# Mutating a nanobody against a CENP-V/GFA domain protein

The target is a CENP-V/GFA domain-containing protein from leotiomyceta.

Target sequence: MSQKPSSPPTTVTGSCLCQAVKYTVSGSPRGTVLCHCSNCQKTTGSAFANNLRVLKSKLTILSGEDKIKCHKDSNTKSGIELSRYFCGDCGSPVYLTNPEFQGLVVLYTGCIDTDAKHERPRGEMFGENTRKWFAGVEGASKL

Starting nanobody, numbered sequentially along its chain: QVQLQESGGGLVQPGGSLRLSCAASGTDDYTDPDGWYRQAPGKERELVASIIWFVKIKYAESVEGRFTISRDNVKNTLYLQMNSLKPEDTAMYYCRDRLSKSWGQGTQVTVSS

Predicted structure:
Amino acid sequence: MSQKPSSPPTTVTGSCLCQAVKYTVSGSPRGTVLCHCSNCQKTTGSAFANNLRVLKSKLTILSGEDKIKCHKDSNTKSGIELSRYFCGDCGSPVYLTNPEFQGLVVLYTGCIDTDAKHERPRGEMFGENTRKWFAGVEGASKL
Amino acid sequence: QVQLQESGGGLVQPGGSLRLSCAASGTDDYTDPDGWYRQAPGKERELVASIIWFVKIKYAESVEGRFTISRDNVKNTLYLQMNSLKPEDTAMYYCRDRLSKSWGQGTQVTVSS
């Protein structure tokens, strides 16, 4: 049924709120995961982060790399220090990296401008921290 | 669709070693093999080891210290290094991708003299 887009290049494009940071992701990255941990809630200012994992080699920062700041988050449930990157001008959370998963970056889907932002999450993490009014995503794997 | 293909099984003597590989491929770019399971005849399939992005590596108690899970994120390949193998490790070993809900077809590991 949905095998139809006639092999078009599927490019994900994203930008921060102030448009200083812009990026593309090559290929057809799919499969997002909600994270309900308190750090992701605080980072995004929301009920959860929706995360898209991509190969670092597929991510291209088109502009604003000099505006990107990093916060090293060592107080995580896993004990692993994550590097959380955001636009220093507007504060938009852009992506994070995990030293145990070299070669990957995790994009916060809130900055995605293209149709990939509509991808249904395939999994949920730290579900014990789910806001009481949110029933979860139907069909998502509990990680 | 994600396709998972295990390899590296075989017949080995007690105390020996094997290295299993799980190659993930297909037209679906949603691929995250995250665990090895095994099933011995007459038994339920059980978790052997998992490696999950935000969670520490986990091992079944019976294999901890002898088995090591790892992955190559560029090749999208999951590995299981099995050392100091015992007859009770004999089983069909399966690769799992929990996000895509996919299983491999399995690779047989037989430990006997």

Every structure and outcome here comes from computation, and none has been measured in a laboratory.

## 1. Trp53 to Val

Q: What happens when binder Trp53, in CDR2, shrinks to Val?

A: Predicted binding stays about the same. Trp lies against target Arg53, Phe101 and Val106, while Val keeps Phe101 and picks up Leu104. A smaller nonpolar group seems sufficient here. The starting design remains the current lead.

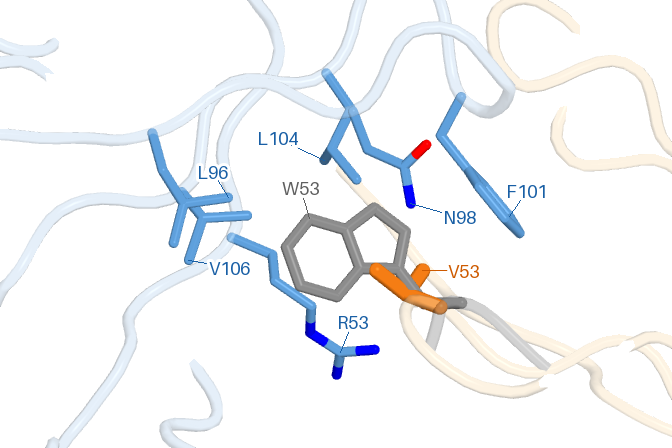
Trp53 to Val, with the old side chain gray, the new one orange, and target residues including Arg53, Phe101, Leu104 and Val106 blue. Throughout, dashed lines are the polar contacts of just the one model drawn; the text follows the consensus of the predictions, so the two can differ.

## 2. Tyr30 to Glu

Q: How does binder Tyr30 to Glu, in CDR1, fare?

A: The calculation has no real preference, so Tyr stays. The ring touches target Arg30, Gly31 and Arg122, whereas Glu reaches only Arg30, and binder Asp29 stops resting on target Ser28. A negative charge near arginine may offset the lost surface.

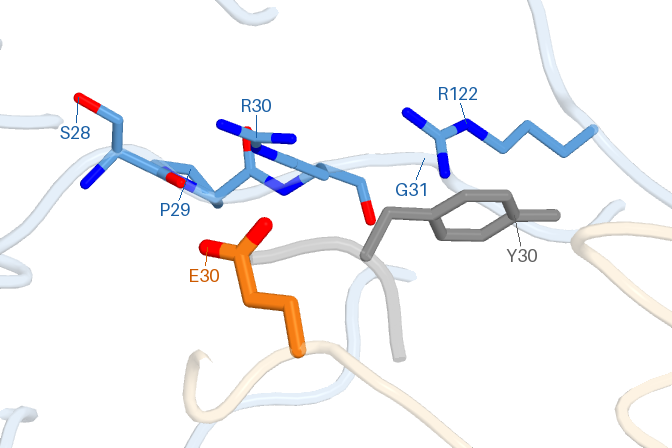
Tyr30 to Glu, beside target Arg30, Gly31 and Arg122.

## 3. Asp29 to Val

Q: What about the neighboring binder mutation, Asp29 to Val?

A: It is expected neither to help nor to hurt, and is not kept. Asp hydrogen-bonds to the backbone of target Ser28 and lies along Ser28, Pro29 and Arg30. Val finds no lasting partner, which suggests that those contacts contribute little in this design.

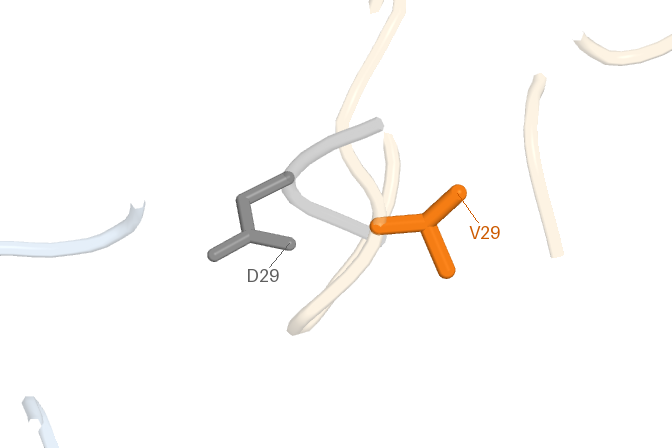
Asp29 to Val, with the old binder laid onto the new pose and no target residue near enough to draw.

## 4. Ile52 to Phe and Val55 to Met

Q: What follows from Ile52 to Phe together with Val55 to Met in the binder's CDR2?

A: This mutant is predicted to bind better and becomes the current lead. Ile only grazes target Phe101, and Val has no stable contact. Phe now meets target Val33, Met125 and Leu143, while Met reaches Met125, Phe126 and Leu143. Binder Phe54 also gains a backbone hydrogen bond to target Ser78.

The larger side chains probably cover a hydrophobic patch that the shorter ones miss, though neither mutation can be credited alone.

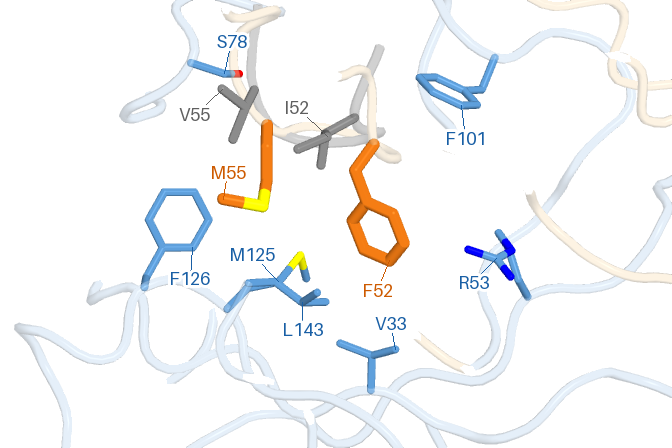
Ile52 to Phe and Val55 to Met, with target residues including Val33, Met125, Phe126 and Leu143.

## 5. Pro33 to Ile

Q: How does the calculation judge binder Pro33 to Ile, in CDR1?

A: The mutation is favored and joins the current lead. Neither residue holds a contact with the target, but other positions shift. Binder Asp28 gains a salt bridge and a backbone hydrogen bond with target Lys58, and binder Asp29 meets target Gly27. Meanwhile binder Asp32 loses its close fit against target Arg53, and binder Trp53 gives up target Val33 and a backbone hydrogen bond to Asn98.

Proline restricts the backbone, so replacing it may let the loop settle differently.

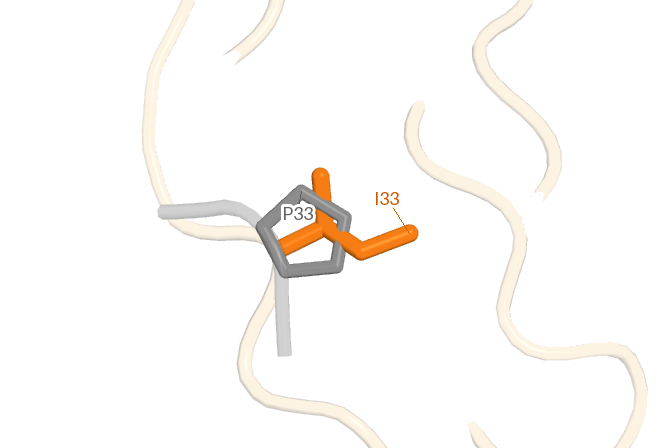
Pro33 to Ile, with no target residue close enough to show.

## 6. Tyr30 to Phe and Arg98 to Leu

Q: Suppose the binder takes Tyr30 to Phe along with Arg98 to Leu in CDR3. What then?

A: The pair is predicted to weaken binding and is dropped. In the current lead, Tyr30 now sits against target Arg53, Leu55 and Leu104, and Phe does likewise. Leu preserves Arg98's contact with target Leu143 but not its backbone hydrogen bond to Ser141.

Binder Asp28 also loses its hydrogen bond to target Lys58, and binder Ile51 and Trp53 part from target Phe101 and Leu96, respectively. The cost cannot be assigned to either mutation.

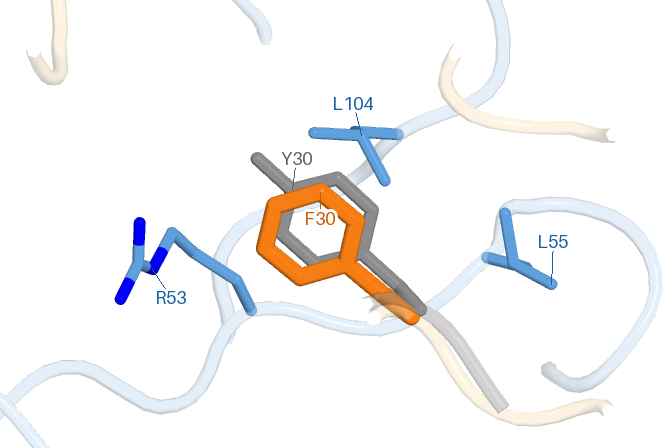
Tyr30 to Phe, near target Arg53, Leu55 and Leu104.

## 7. Phe52 to Leu and Arg98 to Tyr

Q: Where do binder Phe52 to Leu and Arg98 to Tyr take the design?

A: It comes out about level in the calculation, and the current lead stands. Leu leaves target Met125 and Leu143 and merely brushes Phe101. Tyr holds target Leu143 without the bond to Ser141.

Binder Asp28 and Asp29 lose polar links to target Lys58, and binder Phe54 leaves target Leu82. New contacts may compensate: binder Val2 meets target Arg30, and binder Tyr30 adds target Val54 and Phe101.

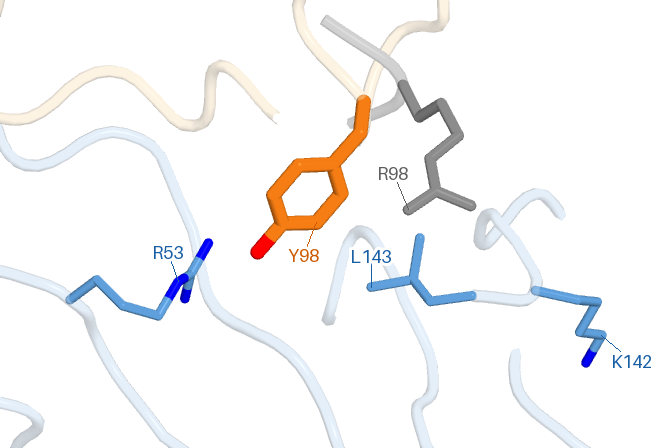
Arg98 to Tyr, with target Arg53, Lys142 and Leu143.

## 8. Trp53 to Val

Q: What does binder Trp53 to Val do in the current lead?

A: Here it is predicted to strengthen binding, and it is carried forward. Val retains target Arg53, Asn98 and Phe101, trading Leu96 and Val106 for Leu104. Binder Tyr30 gains target Val54, although binder Phe54 loses its hydrogen bond to target Ser78.

The same mutation is neutral in mutant 1. With binder positions 33, 52 and 55 changed, a compact side chain may let the loops fit together more comfortably.

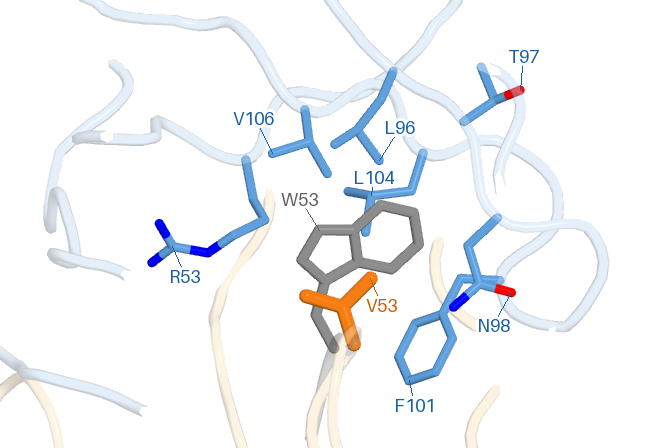
Trp53 to Val, among target Arg53, Leu96, Asn98, Phe101, Leu104 and Val106.

## 9. Arg98 to Glu

Q: What is the effect of a charge reversal, binder Arg98 to Glu?

A: Computed binding hardly changes, and Arg is retained. Glu keeps the backbone hydrogen bond to target Ser141 and the contact with Leu143. It adds a side-chain hydrogen bond and closer contact with Ser141, while binder Tyr30 loses target Val54. The sign of the charge appears unimportant here.

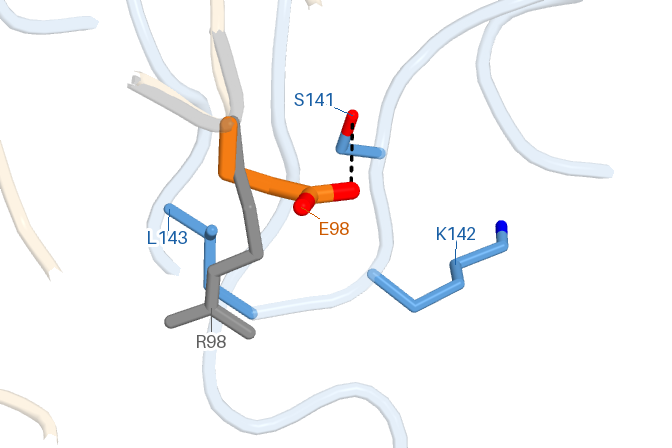
Arg98 to Glu, alongside target Ser141, Lys142 and Leu143.

## 10. Val53 to Ala

Q: And if binder Val53 is trimmed to Ala?

A: That is expected to hurt, so Val stays. Ala still touches target Phe101 but no longer Arg53, Asn98 or Leu104. Binder Phe54 picks up target Asn98, while binder Asp28 loses its hydrogen bond to target Lys58. A lone methyl group is probably too small to fill the space.

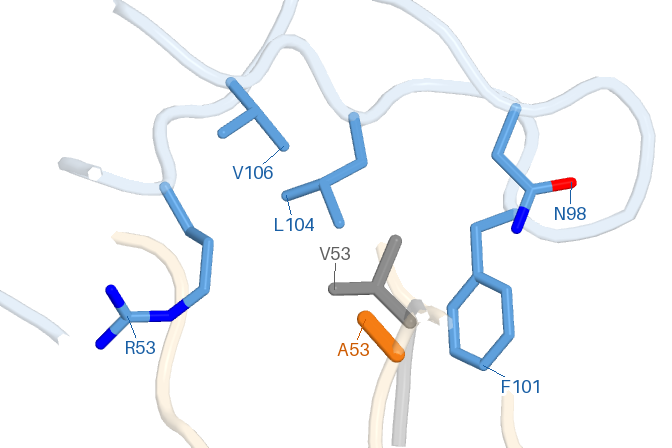
Val53 to Ala, with target Arg53, Asn98, Phe101 and Leu104.

## 11. Tyr30 to Gln

Q: How does binder Tyr30 to Gln compare with the current lead?

A: It is predicted to bind far worse and is discarded. Tyr's contacts with target Arg53, Val54, Leu55 and Leu104 give way to a hydrogen bond to the Pro29 backbone. Binder Asp28 and Asp29 lose their hydrogen bonds, and target Arg30 now lies by binder Asp32, Asn73 and the like-charged Arg71.

Glu is tolerated in mutant 2, but there Tyr30 faces a different patch. In its present site, the ring seems to hold CDR1 in place.

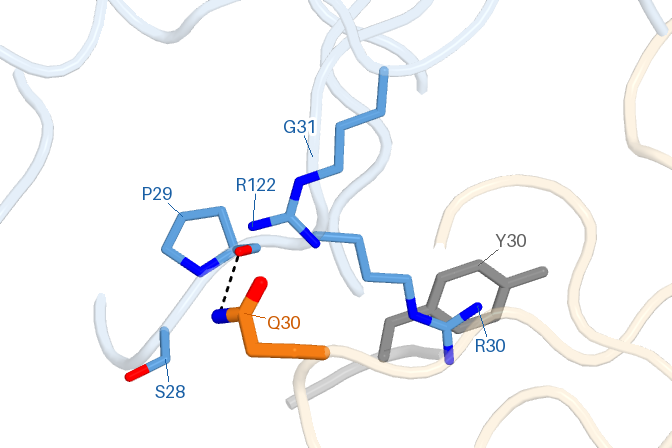
Tyr30 to Gln, with the old binder laid onto the new pose and target Ser28, Pro29, Arg30, Gly31 and Arg122 shown.

## 12. Asp28 to Gly and Asp34 to Asn

Q: What comes of Asp28 to Gly plus Asp34 to Asn in the binder's CDR1?

A: The calculation disfavors the pair, and neither is kept. Gly maintains the backbone hydrogen bond to target Lys58 but cannot form the salt bridge. Asn loses Asp34's faint touch on target Leu143, and binder Tyr30 leaves target Val54. The missing salt bridge is a plausible cause, though this mutant does not isolate it.

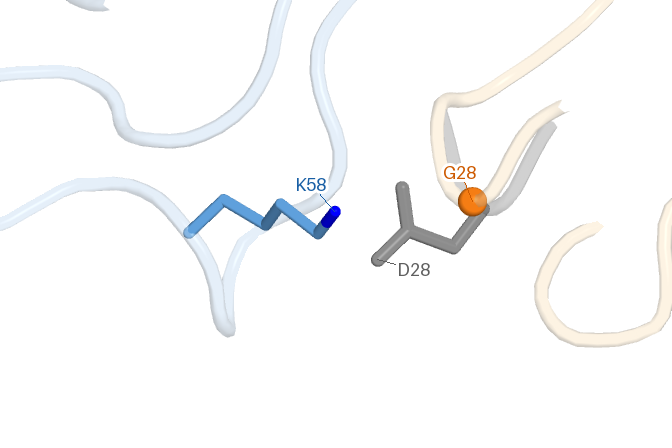
Asp28 to Gly, next to target Lys58.

## 13. Asp32 to Leu and Ser100 to Gly

Q: How about binder Asp32 to Leu in CDR1, with Ser100 to Gly in CDR3?

A: Together they are predicted to weaken binding greatly, leaving the current lead in place. Leu touches target Arg53 but forfeits Asp's salt bridge to it. Binder position 100 has no steady partner either way.

Binder Asp28 loses its hydrogen bond to target Lys58 and pairs with Arg122, while binder Asp29 leaves target Gly27 and Ser28. Losing the charge may displace CDR1, although added flexibility from glycine could also matter.

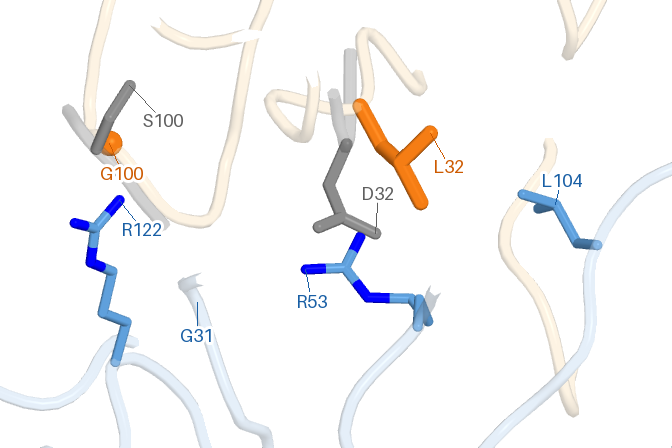
Asp32 to Leu and Ser100 to Gly, with target Gly31, Arg53, Leu104 and Arg122.

## 14. Phe52 to Tyr

Q: Binder Phe52 to Tyr adds a hydroxyl. What does that do?

A: It is disfavored by the calculation, and Phe remains. Tyr keeps target Met125 and Leu143 and hydrogen-bonds to target Arg53. Despite some new contacts elsewhere, binder Val53 loses target Arg53 and Asn98, and binder Asp28 loses its hydrogen bond to target Lys58. Accommodating the hydroxyl may cost more than its bond returns.

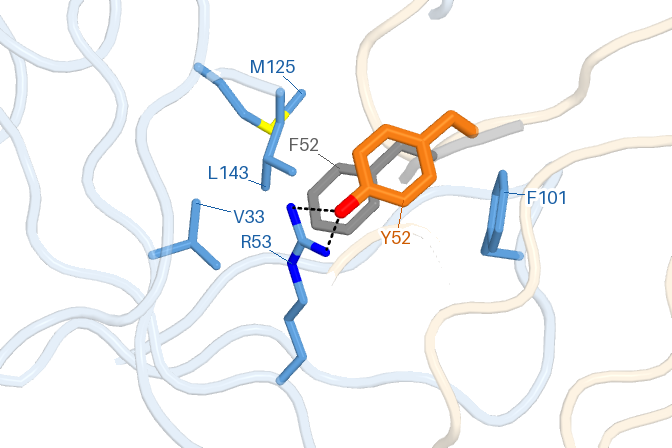
Phe52 to Tyr, amid target Val33, Arg53, Phe101, Met125 and Leu143.

## 15. Tyr30 to Gly

Q: What is the result of binder Tyr30 to Gly?

A: It is expected to hurt severely and is set aside. Tyr's contacts with target Arg53, Val54, Leu55 and Leu104 vanish, and Gly only skims Arg30. Binder Asp28 and Asp29 lose hydrogen bonds as they do with Gln, supporting the idea that the ring anchors the loop in this pose.

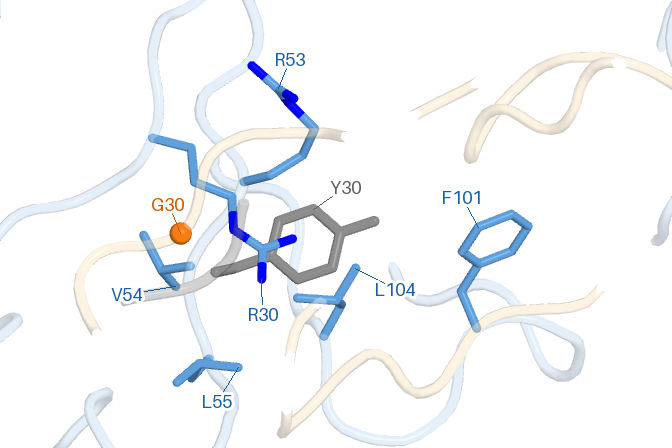
Tyr30 to Gly, with target Arg30, Arg53, Val54, Leu55 and Leu104.

## 16. Asp32 to Glu

Q: What happens when binder Asp32 is lengthened to Glu?

A: The mutant is predicted to bind worse, so Asp stays. The salt bridge with target Arg53 survives, but binder Tyr30 loses target Val54 and binder Val53 loses target Asn98. The extra methylene may push these neighbors slightly away from the surface.

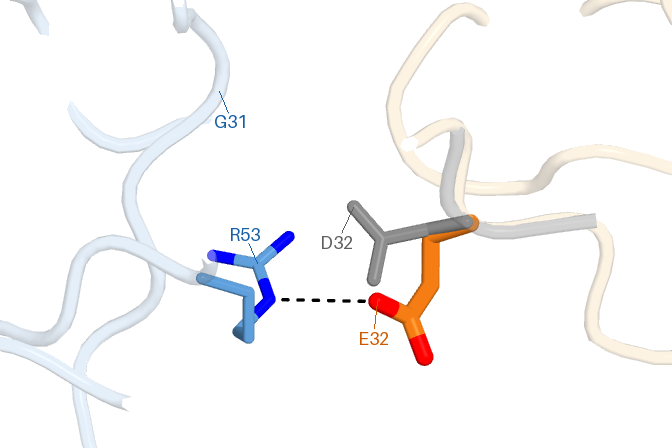
Asp32 to Glu, beside target Gly31 and Arg53.

## What this target wants from a binder

The best design is mutant 8, which is predicted to bind far better than the start. It carries Pro33 to Ile, Ile52 to Phe, Trp53 to Val and Val55 to Met.

Final sequence: QVQLQESGGGLVQPGGSLRLSCAASGTDDYTDIDGWYRQAPGKERELVASIFVFMKIKYAESVEGRFTISRDNVKNTLYLQMNSLKPEDTAMYYCRDRLSKSWGQGTQVTVSS

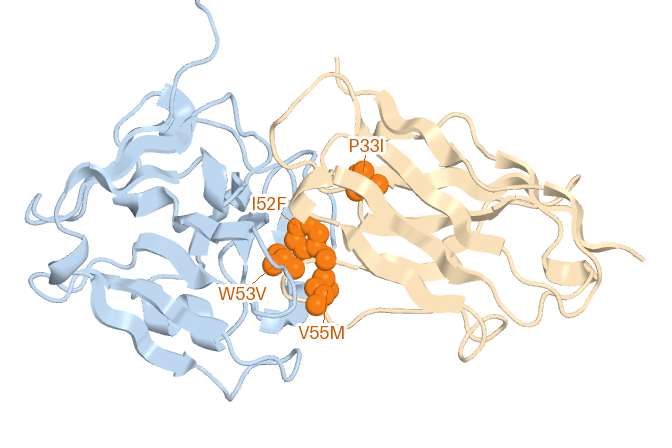
The whole final complex, with the target pale blue, the binder pale orange, and side chains that differ from the start as orange spheres.

The predictions favor a hydrophobic CDR2. Binder Phe52 and Met55, introduced together, cover target Met125 and Leu143. Binder Phe54, never mutated, spans target Asn51, Leu82, Leu96, Val106 and Met125. In this setting, binder position 53 does better with Val than with either bulky Trp or tiny Ala.

In CDR1, they favor Ile over Pro at 33 and an aromatic Tyr30 lying across target Arg53, Val54, Leu55 and Leu104. Short acidic side chains flank that ring: binder Asp28 and Asp29 pair with target Lys58, and binder Asp32 with target Arg53. In CDR3, binder Leu99 contacts target Val33, Arg122 and Leu143, while position 98 accepts Arg or Glu, both of which keep a backbone hydrogen bond to target Ser141.

In the final pose, the calculations argue against Gln or Gly at binder position 30, a hydroxyl on Phe52, and a longer acid at 32. Removing the charge at 28 or 32 also looks risky, though each was tried only alongside another mutation.